Side-chain swaps in a minibinder against a Finegoldia protein

The target was an ATP-binding cassette domain-containing protein from Finegoldia.

Target sequence: MEKIIKLSNVSKKFGSKEIFRDLNLEIFENEIVGFVGENGIGKSVLFKIIAGLENPNVGSVEVFGIKIGKERDFAPNTGILVDSPGFIEYYDGFTNLKMLAEINDKISDNDIKSIMKKLGLDPENKTKLKNYSLGMKQKLGICQAIMENQKLIMLDEPFNALDEETNRIMINLIKSLKKEGKTILIISHQLQSLKEISDRVFIIKNQNISDFNLKNVN

Starting minibinder sequence: MTKEEREALEKYVAEKIDSGAVSVDELFEEISEKLPLEDLVTLFYIMAKTLLAKNGIDANVVYLKFLKLLKEKITSDQFKEFYKEYKK

Predicted starting complex, target first:
């Protein structure tokens, strides 16, 4: 299996608050990797560091063999859902995704509509995002993270604000993405969902990361 | 902005990004302070496309970075208005 993410001796602070200290992490291609931990900013900061949205104070980050923050500013072939996606509240869902797709100009309107339908969003729905439920906004955020055939997908709390039917759709989508050869990183407090889909799970605690055993989760 | 101004901005952004002398955050702030608000959506797309052409960066990652910076300067209503001007 090929190593696609390597964090070497990564330390990160915001002012006096230490988020990570001497963090080492390796992720291999075609894995589903879960991350758990106490409430706090550390989980999302990990994904931001991997993507190049935050730079470590010390250490190195490699994604697909590229040193992030040194060779490139951002991780290539990466889709991410972290924080609020920052959609434009006065446009509908399809228009928001189209505005993103115009940057790369890689996918068609039909490609966008197809991914929306897969997540149970009607691409013809003209409702403005300001009138979307939290669950609908979450679905749209996932669409934007996966719509351009990204090889690495990082999802922060993708199961939040979803009903049971939509959670099943999301679990099946993540399994399907793995079958397509994708690598998926997931932060979630929903341990049963992680247990069902993850190849490995880590806990973020004490400014570092260690293996987390899901066998006793009910 | 005129077509000539847009082309000049595109060349300037490409040169600065290619040199690596400034971070993308610093470049966005520097240019945004010199442009009228109605041109900031155009700046957003120029910088995003230039990074993708030069670095092979996925649009999702670039969008998260620059949309956050842009929203510190304009409202959602202004974005809607200025995006229409960009598309003309």
């Amino acid at each position: 299996m090929e190593k696609i993410i390597k964090l070497s001796n990564v330390s990160k602070k915001f002012g006096s608050k230490e988020i990570f200290r001497d963090l080492n992490l390796e992720i291999f291609e075609n894995e589903i990797v879960g991350f758990v931990g106490e409430n706090g900013i550390g989980k999302s900061v990990l994904f931001k560091i991997i993507a190049g949205l935050e730079n470590p104070n010390v250490g190195s980050v490699e994604v697909f063999g590229i040193k992030i923050g040194k060779e490139r500013d951002f991780a290539p072939n990466t889709g991410i859902l972290v924080d609020s996606p920052g959609f434009i509240e006065y446009y509908d869902g399809f228009t928001n995704l189209k505005m993103l797709a115009e940057i790369n100009d890689k996918i068609s309107d039909n490609d966008i509509k197809s991914i929306m339908k897969k997540l149970g969003l009607d691409p013809e729905n003209k409702t403005k995002l300001k009138n979307y439920s939290l669950g609908m906004k979450q679905k749209l955020g996932i669409c934007q993270a996966i719509m351009e055939n990204q090889k690495l997908i990082m999802l922060d709390e993708p199961f939040n604000a979803l009903d049971e039917e939509t959670n099943r759709i999301m679990i099946n989508l993540i399994k399907s993405l793995k079958k397509e050869g994708k690598t998926i990183l997931i932060i979630s407090h929903q341990l049963q969902s992680l247990k069902e889909i993850s190849d490995r799970v880590f806990i973020i605690k004490n400014q570092n990361i260690s293996d987390f055993n899901l066998k006793n989760v009910n | 902005m005129t077509k000539e101004e847009r082309e000049a901005l595109e060349k300037y952004v490409a040169e600065k990004i290619d040199s690596g002398a400034v971070s993308v955050d610093e470049l966005f702030e520097e240019i945004s302070e010199k442009l009228p608000l109605e041109d900031l959506v155009t700046l957003f797309y120029i910088m995003a496309k230039t990074l993708l052409a030069k670095n092979g960066i996925d649009a999702n990652v670039v969008y998260l970075k620059f949309l956050k910076l842009l929203k510190e300067k304009i409202t959602s209503d202004q974005f809607k208005e200025f995006y229409k001007e960009y598309k003309k």

Every structure and binding outcome described here was computed rather than measured.

The first trial made the swap Ile57Trp, and one would expect this variant to bind about as tightly as the starting design. Ile57, in the loop between binder helices 3 and 4, had rested against target Phe74. The tryptophan variant could not be placed reliably, so the role of the larger ring was unclear. The starting design remained the current lead.

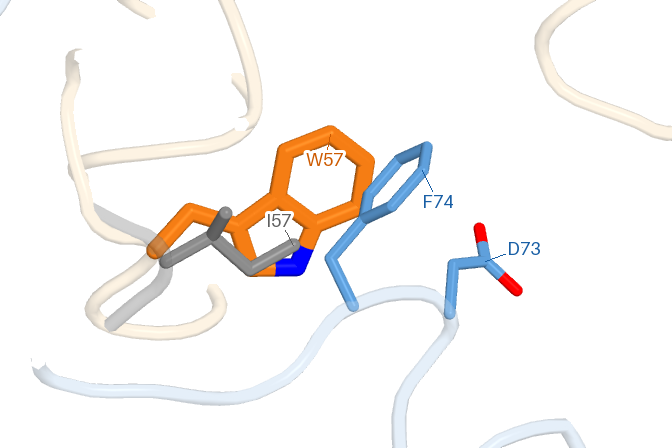
Ile57Trp beside target Asp73 and Phe74, with the old side chain in gray, the new one in orange and target residues in blue. Throughout, dashed lines are the polar contacts of just the one model drawn; the text follows the consensus of the predictions, so the two can differ.

Next to the current lead, the Val24Trp variant was predicted to bind worse. Val24, in binder helix 2, had only grazed target Asp73 and Phe74. There may have been too little room for tryptophan, although no dependable structure emerged to show this.

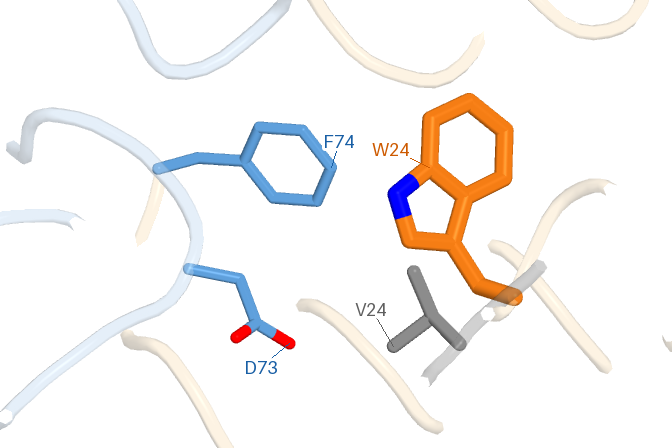
Val24Trp with target Asp73 and Phe74.

Gly56Ile yielded a binder computed to be roughly equivalent to the current lead, and was not kept. The loop glycine had brushed target Arg72, Pro76 and Asn77, whereas isoleucine brushed only Arg72. Nearby, binder Asp58 traded its contacts with target Gln150 for a hydrogen bond to the backbone of Thr78, and binder Asn55 lost its packing against target Arg72. Gains and losses may have cancelled.

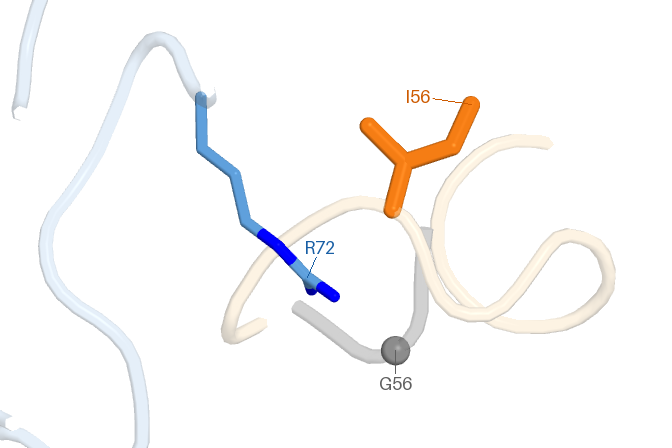
Gly56Ile near target Arg72, with the old binder laid onto the new pose.

One would expect the Tyr45Met/Tyr83Ser variant to bind more weakly than the current lead. Tyr45, in binder helix 3, had hydrogen-bonded to the backbone of target Met99 and lain against Ile103. Tyr83, in binder helix 5, had covered target Met99 and hydrogen-bonded to Glu102. Neither replacement offered tyrosine's combination of a broad ring and a far-reaching hydroxyl, but the variant's structure was uncertain and the two effects could not be separated.

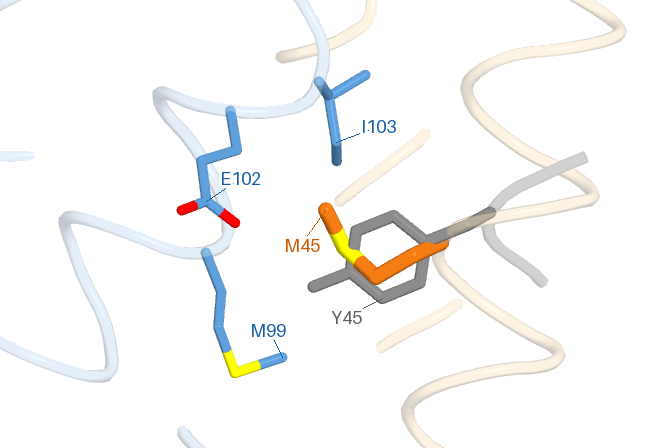
Tyr45Met with target Met99, Glu102 and Ile103.

Compared with the current lead, the Ala48Trp variant was modelled as binding worse. The methyl group of Ala48, in binder helix 3, had sat directly against target Ile103. The variant's placement was unresolved, but so close an approach probably left no space for an indole ring.

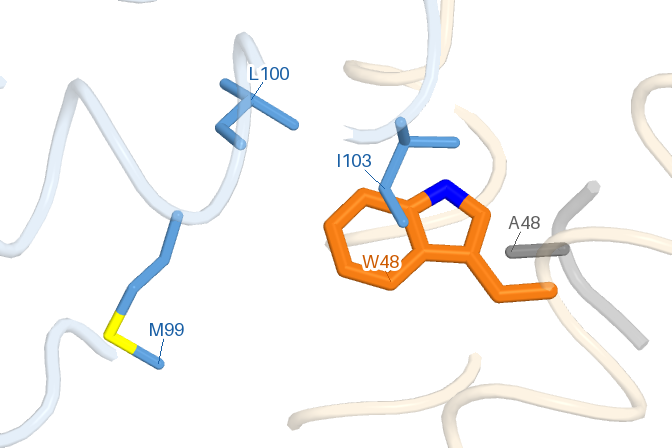
Ala48Trp with target Met99, Leu100 and Ile103.

Tyr45Gly yielded a looser predicted binder than the current lead. This swap isolated binder Tyr45, removing the side chain that had met target Ile103 and the Met99 backbone. No trustworthy complex was obtained, and both the lost contacts and glycine's tendency to destabilize helices could have contributed.

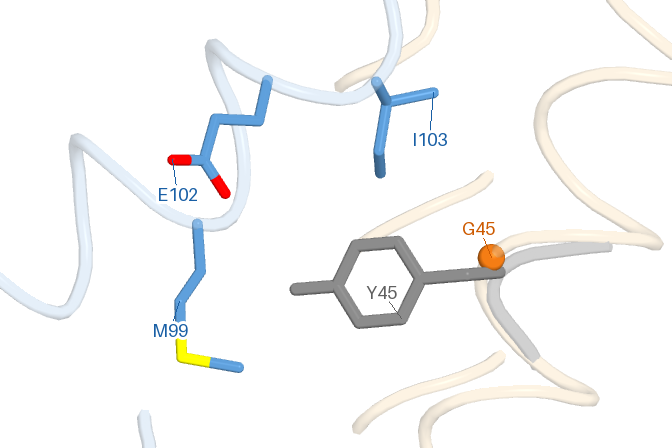
Tyr45Gly with target Met99, Glu102 and Ile103.

For Lys87Ser, one would expect weaker binding than for the current lead. Lys87, in binder helix 5, had formed a salt bridge with target Glu102. The variant's geometry was doubtful, but a short, neutral serine could not supply that charge pairing, which plausibly explained the decline.

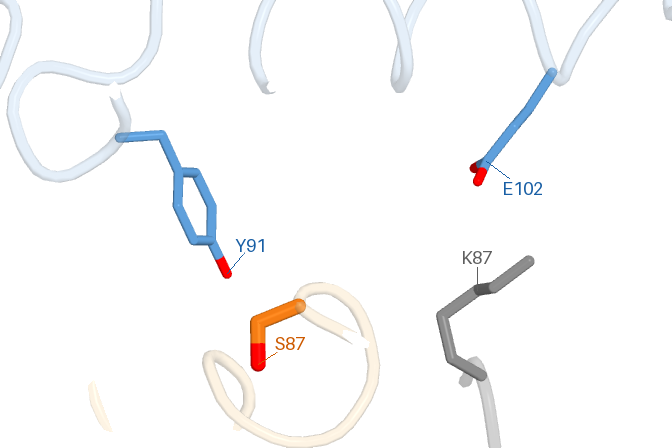
Lys87Ser near target Tyr91 and Glu102, with the variant laid onto the earlier design's pose.

Next to the current lead, the Lys80Phe variant was predicted to bind about equally well. In binder helix 5, either residue lay against target Tyr91 and hydrogen-bonded to it through the binder backbone. Phenylalanine removed a positive charge near target Lys128, while binder Leu52 lost contact with target Ile103. Any relief of repulsion apparently brought no net benefit, and lysine was retained.

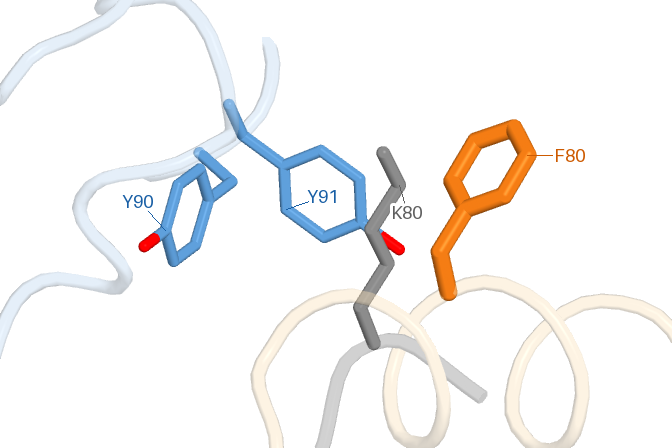
Lys80Phe with target Tyr90 and Tyr91.

Asn60Ile/Lys65Val, both in binder helix 4, yielded a looser computed binder than the current lead. Asn60 had nestled against target Gly79 and Ile80, hydrogen-bonding to the Ile80 backbone and to Gln144, while binder Lys65 had lain along target Phe74. Isoleucine lacked the amide for those bonds, and valine may have been too short to reach the ring. With paired swaps and no reliable structure, neither could be singled out.

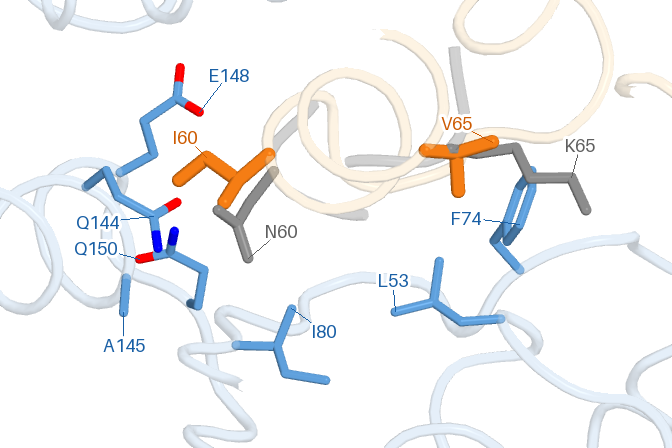
Asn60Ile/Lys65Val with target Leu53, Phe74, Ile80, Gln144, Ala145, Glu148 and Gln150.

One would expect the Val62Thr variant to hold the target more weakly than the current lead. Val62, in binder helix 4, had made only glancing contact with target Phe74. Threonine introduced a hydroxyl at similar size, but the variant's arrangement was uncertain and the contacts did not explain the result.

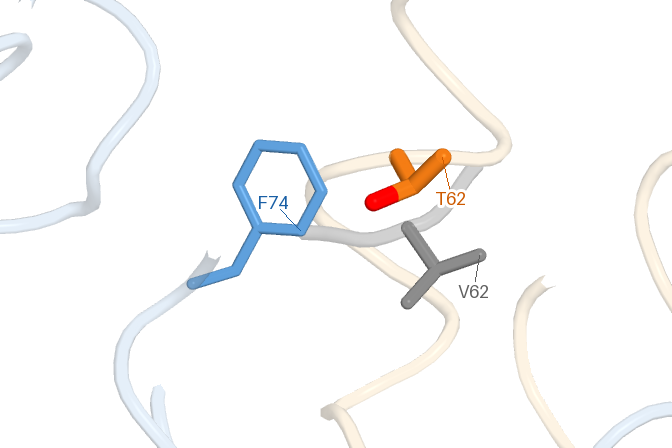
Val62Thr with target Phe74.

Against the current lead, the Ala48Leu/Asp77Ala variant was predicted to bind worse. Binder Ala48 had met target Ile103, and Asp77, in binder helix 5, had leaned on target Tyr90. Crowding at position 48 would agree with the tryptophan result, but the complex was poorly defined, and shortening Asp77 could also have mattered.

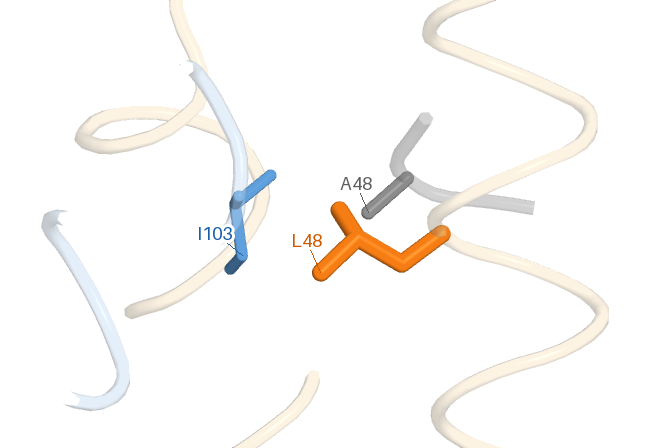
Ala48Leu with target Ile103.

Asp58Ser yielded a far tighter predicted binder, which replaced the starting design as the current lead. In the binder loop, Asp58 had touched target Asn77, Thr78 and Gln150 and hydrogen-bonded to Gln150, but its negative charge lay close to target Glu148. Serine stayed against Thr78 and hydrogen-bonded to the target backbone at Asn77 and Thr78, while binder Val61 gained contact with target Ala51. A small, neutral hydroxyl probably both relieved the repulsion and fitted the exposed backbone better.

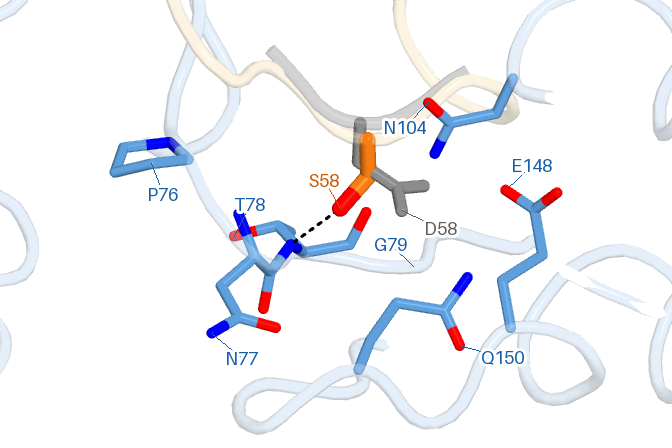
Asp58Ser with target Pro76, Asn77, Thr78, Gly79, Asn104, Glu148 and Gln150.

With Lys49Ala, one would expect far weaker binding than with the current lead, which now carried Ser58. Lys49, in binder helix 3, had pressed against target Ile103. Lysine's long hydrocarbon stem can cover a nonpolar neighbor, and trimming it may have left Ile103 exposed, although the variant could not be positioned with confidence.

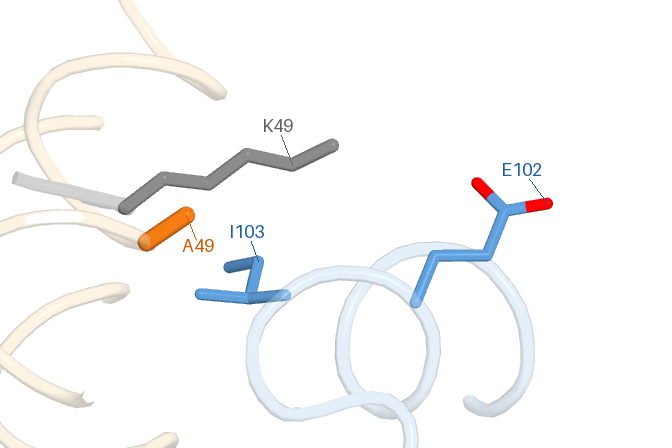
Lys49Ala with target Glu102 and Ile103.

Next to the current lead, the Lys71Ile variant was computed to bind worse. Lys71, in binder helix 4, had donated a hydrogen bond to the backbone of target Phe87. Isoleucine merely skimmed target Gly86, suggesting that the site called for lysine's reach and polar tip.

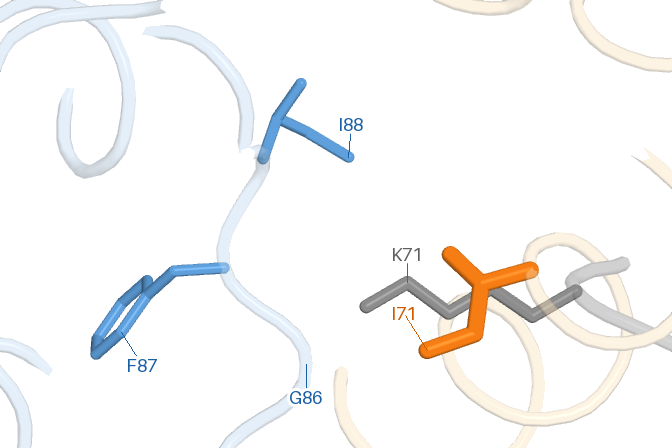
Lys71Ile with target Gly86, Phe87 and Ile88.

Asn55Gln yielded a far tighter modelled binder and became the current lead, with Ser58 retained. Asn55, at the end of binder helix 3, had rested on target Arg72. Glutamine kept that contact, hydrogen-bonded to Arg72 through its own backbone, and bonded to both the backbone and side chain of target Asp73. Binder Val24 and Ile57 also settled against target Asp73 and Arg72, respectively, and binder Ser58 gained a backbone-to-backbone hydrogen bond with target Ala75. The extra methylene apparently brought the amide within reach of new partners, outweighing a lost hydrogen bond between binder Asn60 and target Gln144.

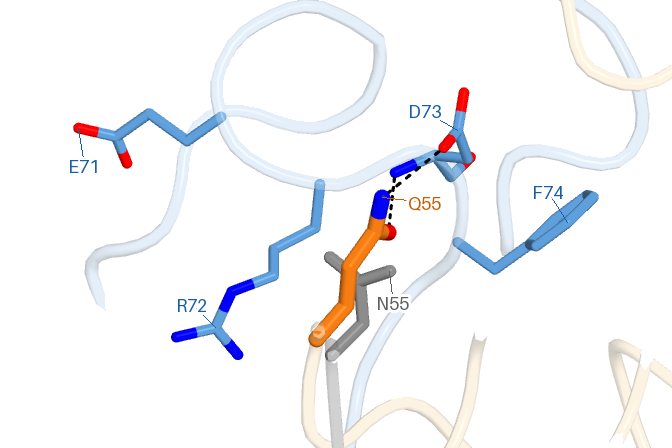
Asn55Gln with target Glu71, Arg72, Asp73 and Phe74.

One would expect the Val62Ala/Ser76Asp variant to bind more tightly than the current lead, and both swaps were carried forward. Binder Val62 had by now come to rest on target Phe74, which alanine scarcely reached. In binder helix 5, Ser76 had contacted only target Tyr90, whereas aspartate spread across Ile88, Glu89 and Tyr90 and hydrogen-bonded to the Glu89 backbone. The broader contact may have outweighed repulsion from Glu89, but neither swap was tested alone.

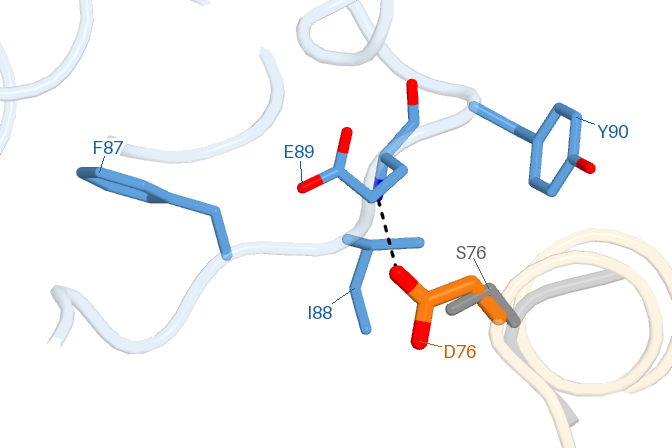
Ser76Asp with target Phe87, Ile88, Glu89 and Tyr90.

Next to this current lead, the Ser58Met variant was predicted to bind worse. The binder's serine had hydrogen-bonded to the target backbone at Ala75, Asn77 and Thr78. Methionine lay against target Asn77, Thr78, Glu148 and Gln150 without those bonds. Binder Leu52, Gly56 and Ala59 gained contacts, but binder Ile57 parted from target Arg72, and binder Val61 from target Ala51 and Thr78. Together with the aspartate result, this suggested a site suited to a small, uncharged, polar residue.

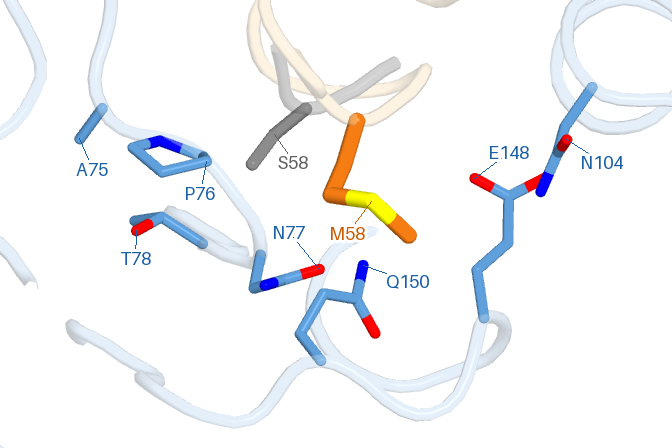
Ser58Met with target Ala75, Pro76, Asn77, Thr78, Asn104, Glu148 and Gln150.

The best design overall carried Asn55Gln/Asp58Ser/Val62Ala/Ser76Asp. It was predicted to bind far better than the starting design, and its interface was modelled with confidence.

Final sequence: MTKEEREALEKYVAEKIDSGAVSVDELFEEISEKLPLEDLVTLFYIMAKTLLAKQGISANVAYLKFLKLLKEKITDDQFKEFYKEYKK

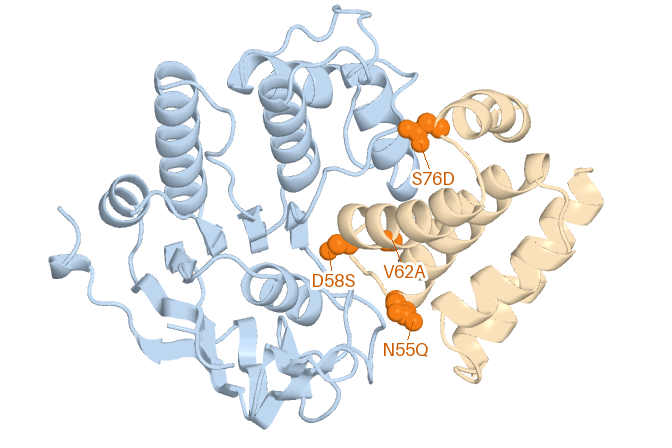
The whole final complex, with the target in pale blue, the binder in pale orange and the side chains that differ from the start as orange spheres.

Taken together, the predictions favored a binder that matched the target stretch from Arg72 to Thr78 with neutral hydrogen-bonding side chains of suitable length: glutamine at binder position 55 and serine at 58. They also favored surrounding target Ile103 with the binder's aromatic Tyr45, small Ala48 and long Lys49, and keeping binder Lys71 for the backbone of target Phe87 and binder Lys87 for the charge of target Glu102. Support for binder Asn60, Lys65, Asp76 and Tyr83 was less direct, resting on their contacts and on paired swaps.

The predictions disfavored bulky residues at binder positions 24 and 48, threonine at 62, and a negative charge or long nonpolar chain at 58. Larger hydrophobic residues at 56, 57 and 80 brought no computed advantage, so well-placed hydrogen bonds, especially to the target backbone, appeared more useful than added bulk.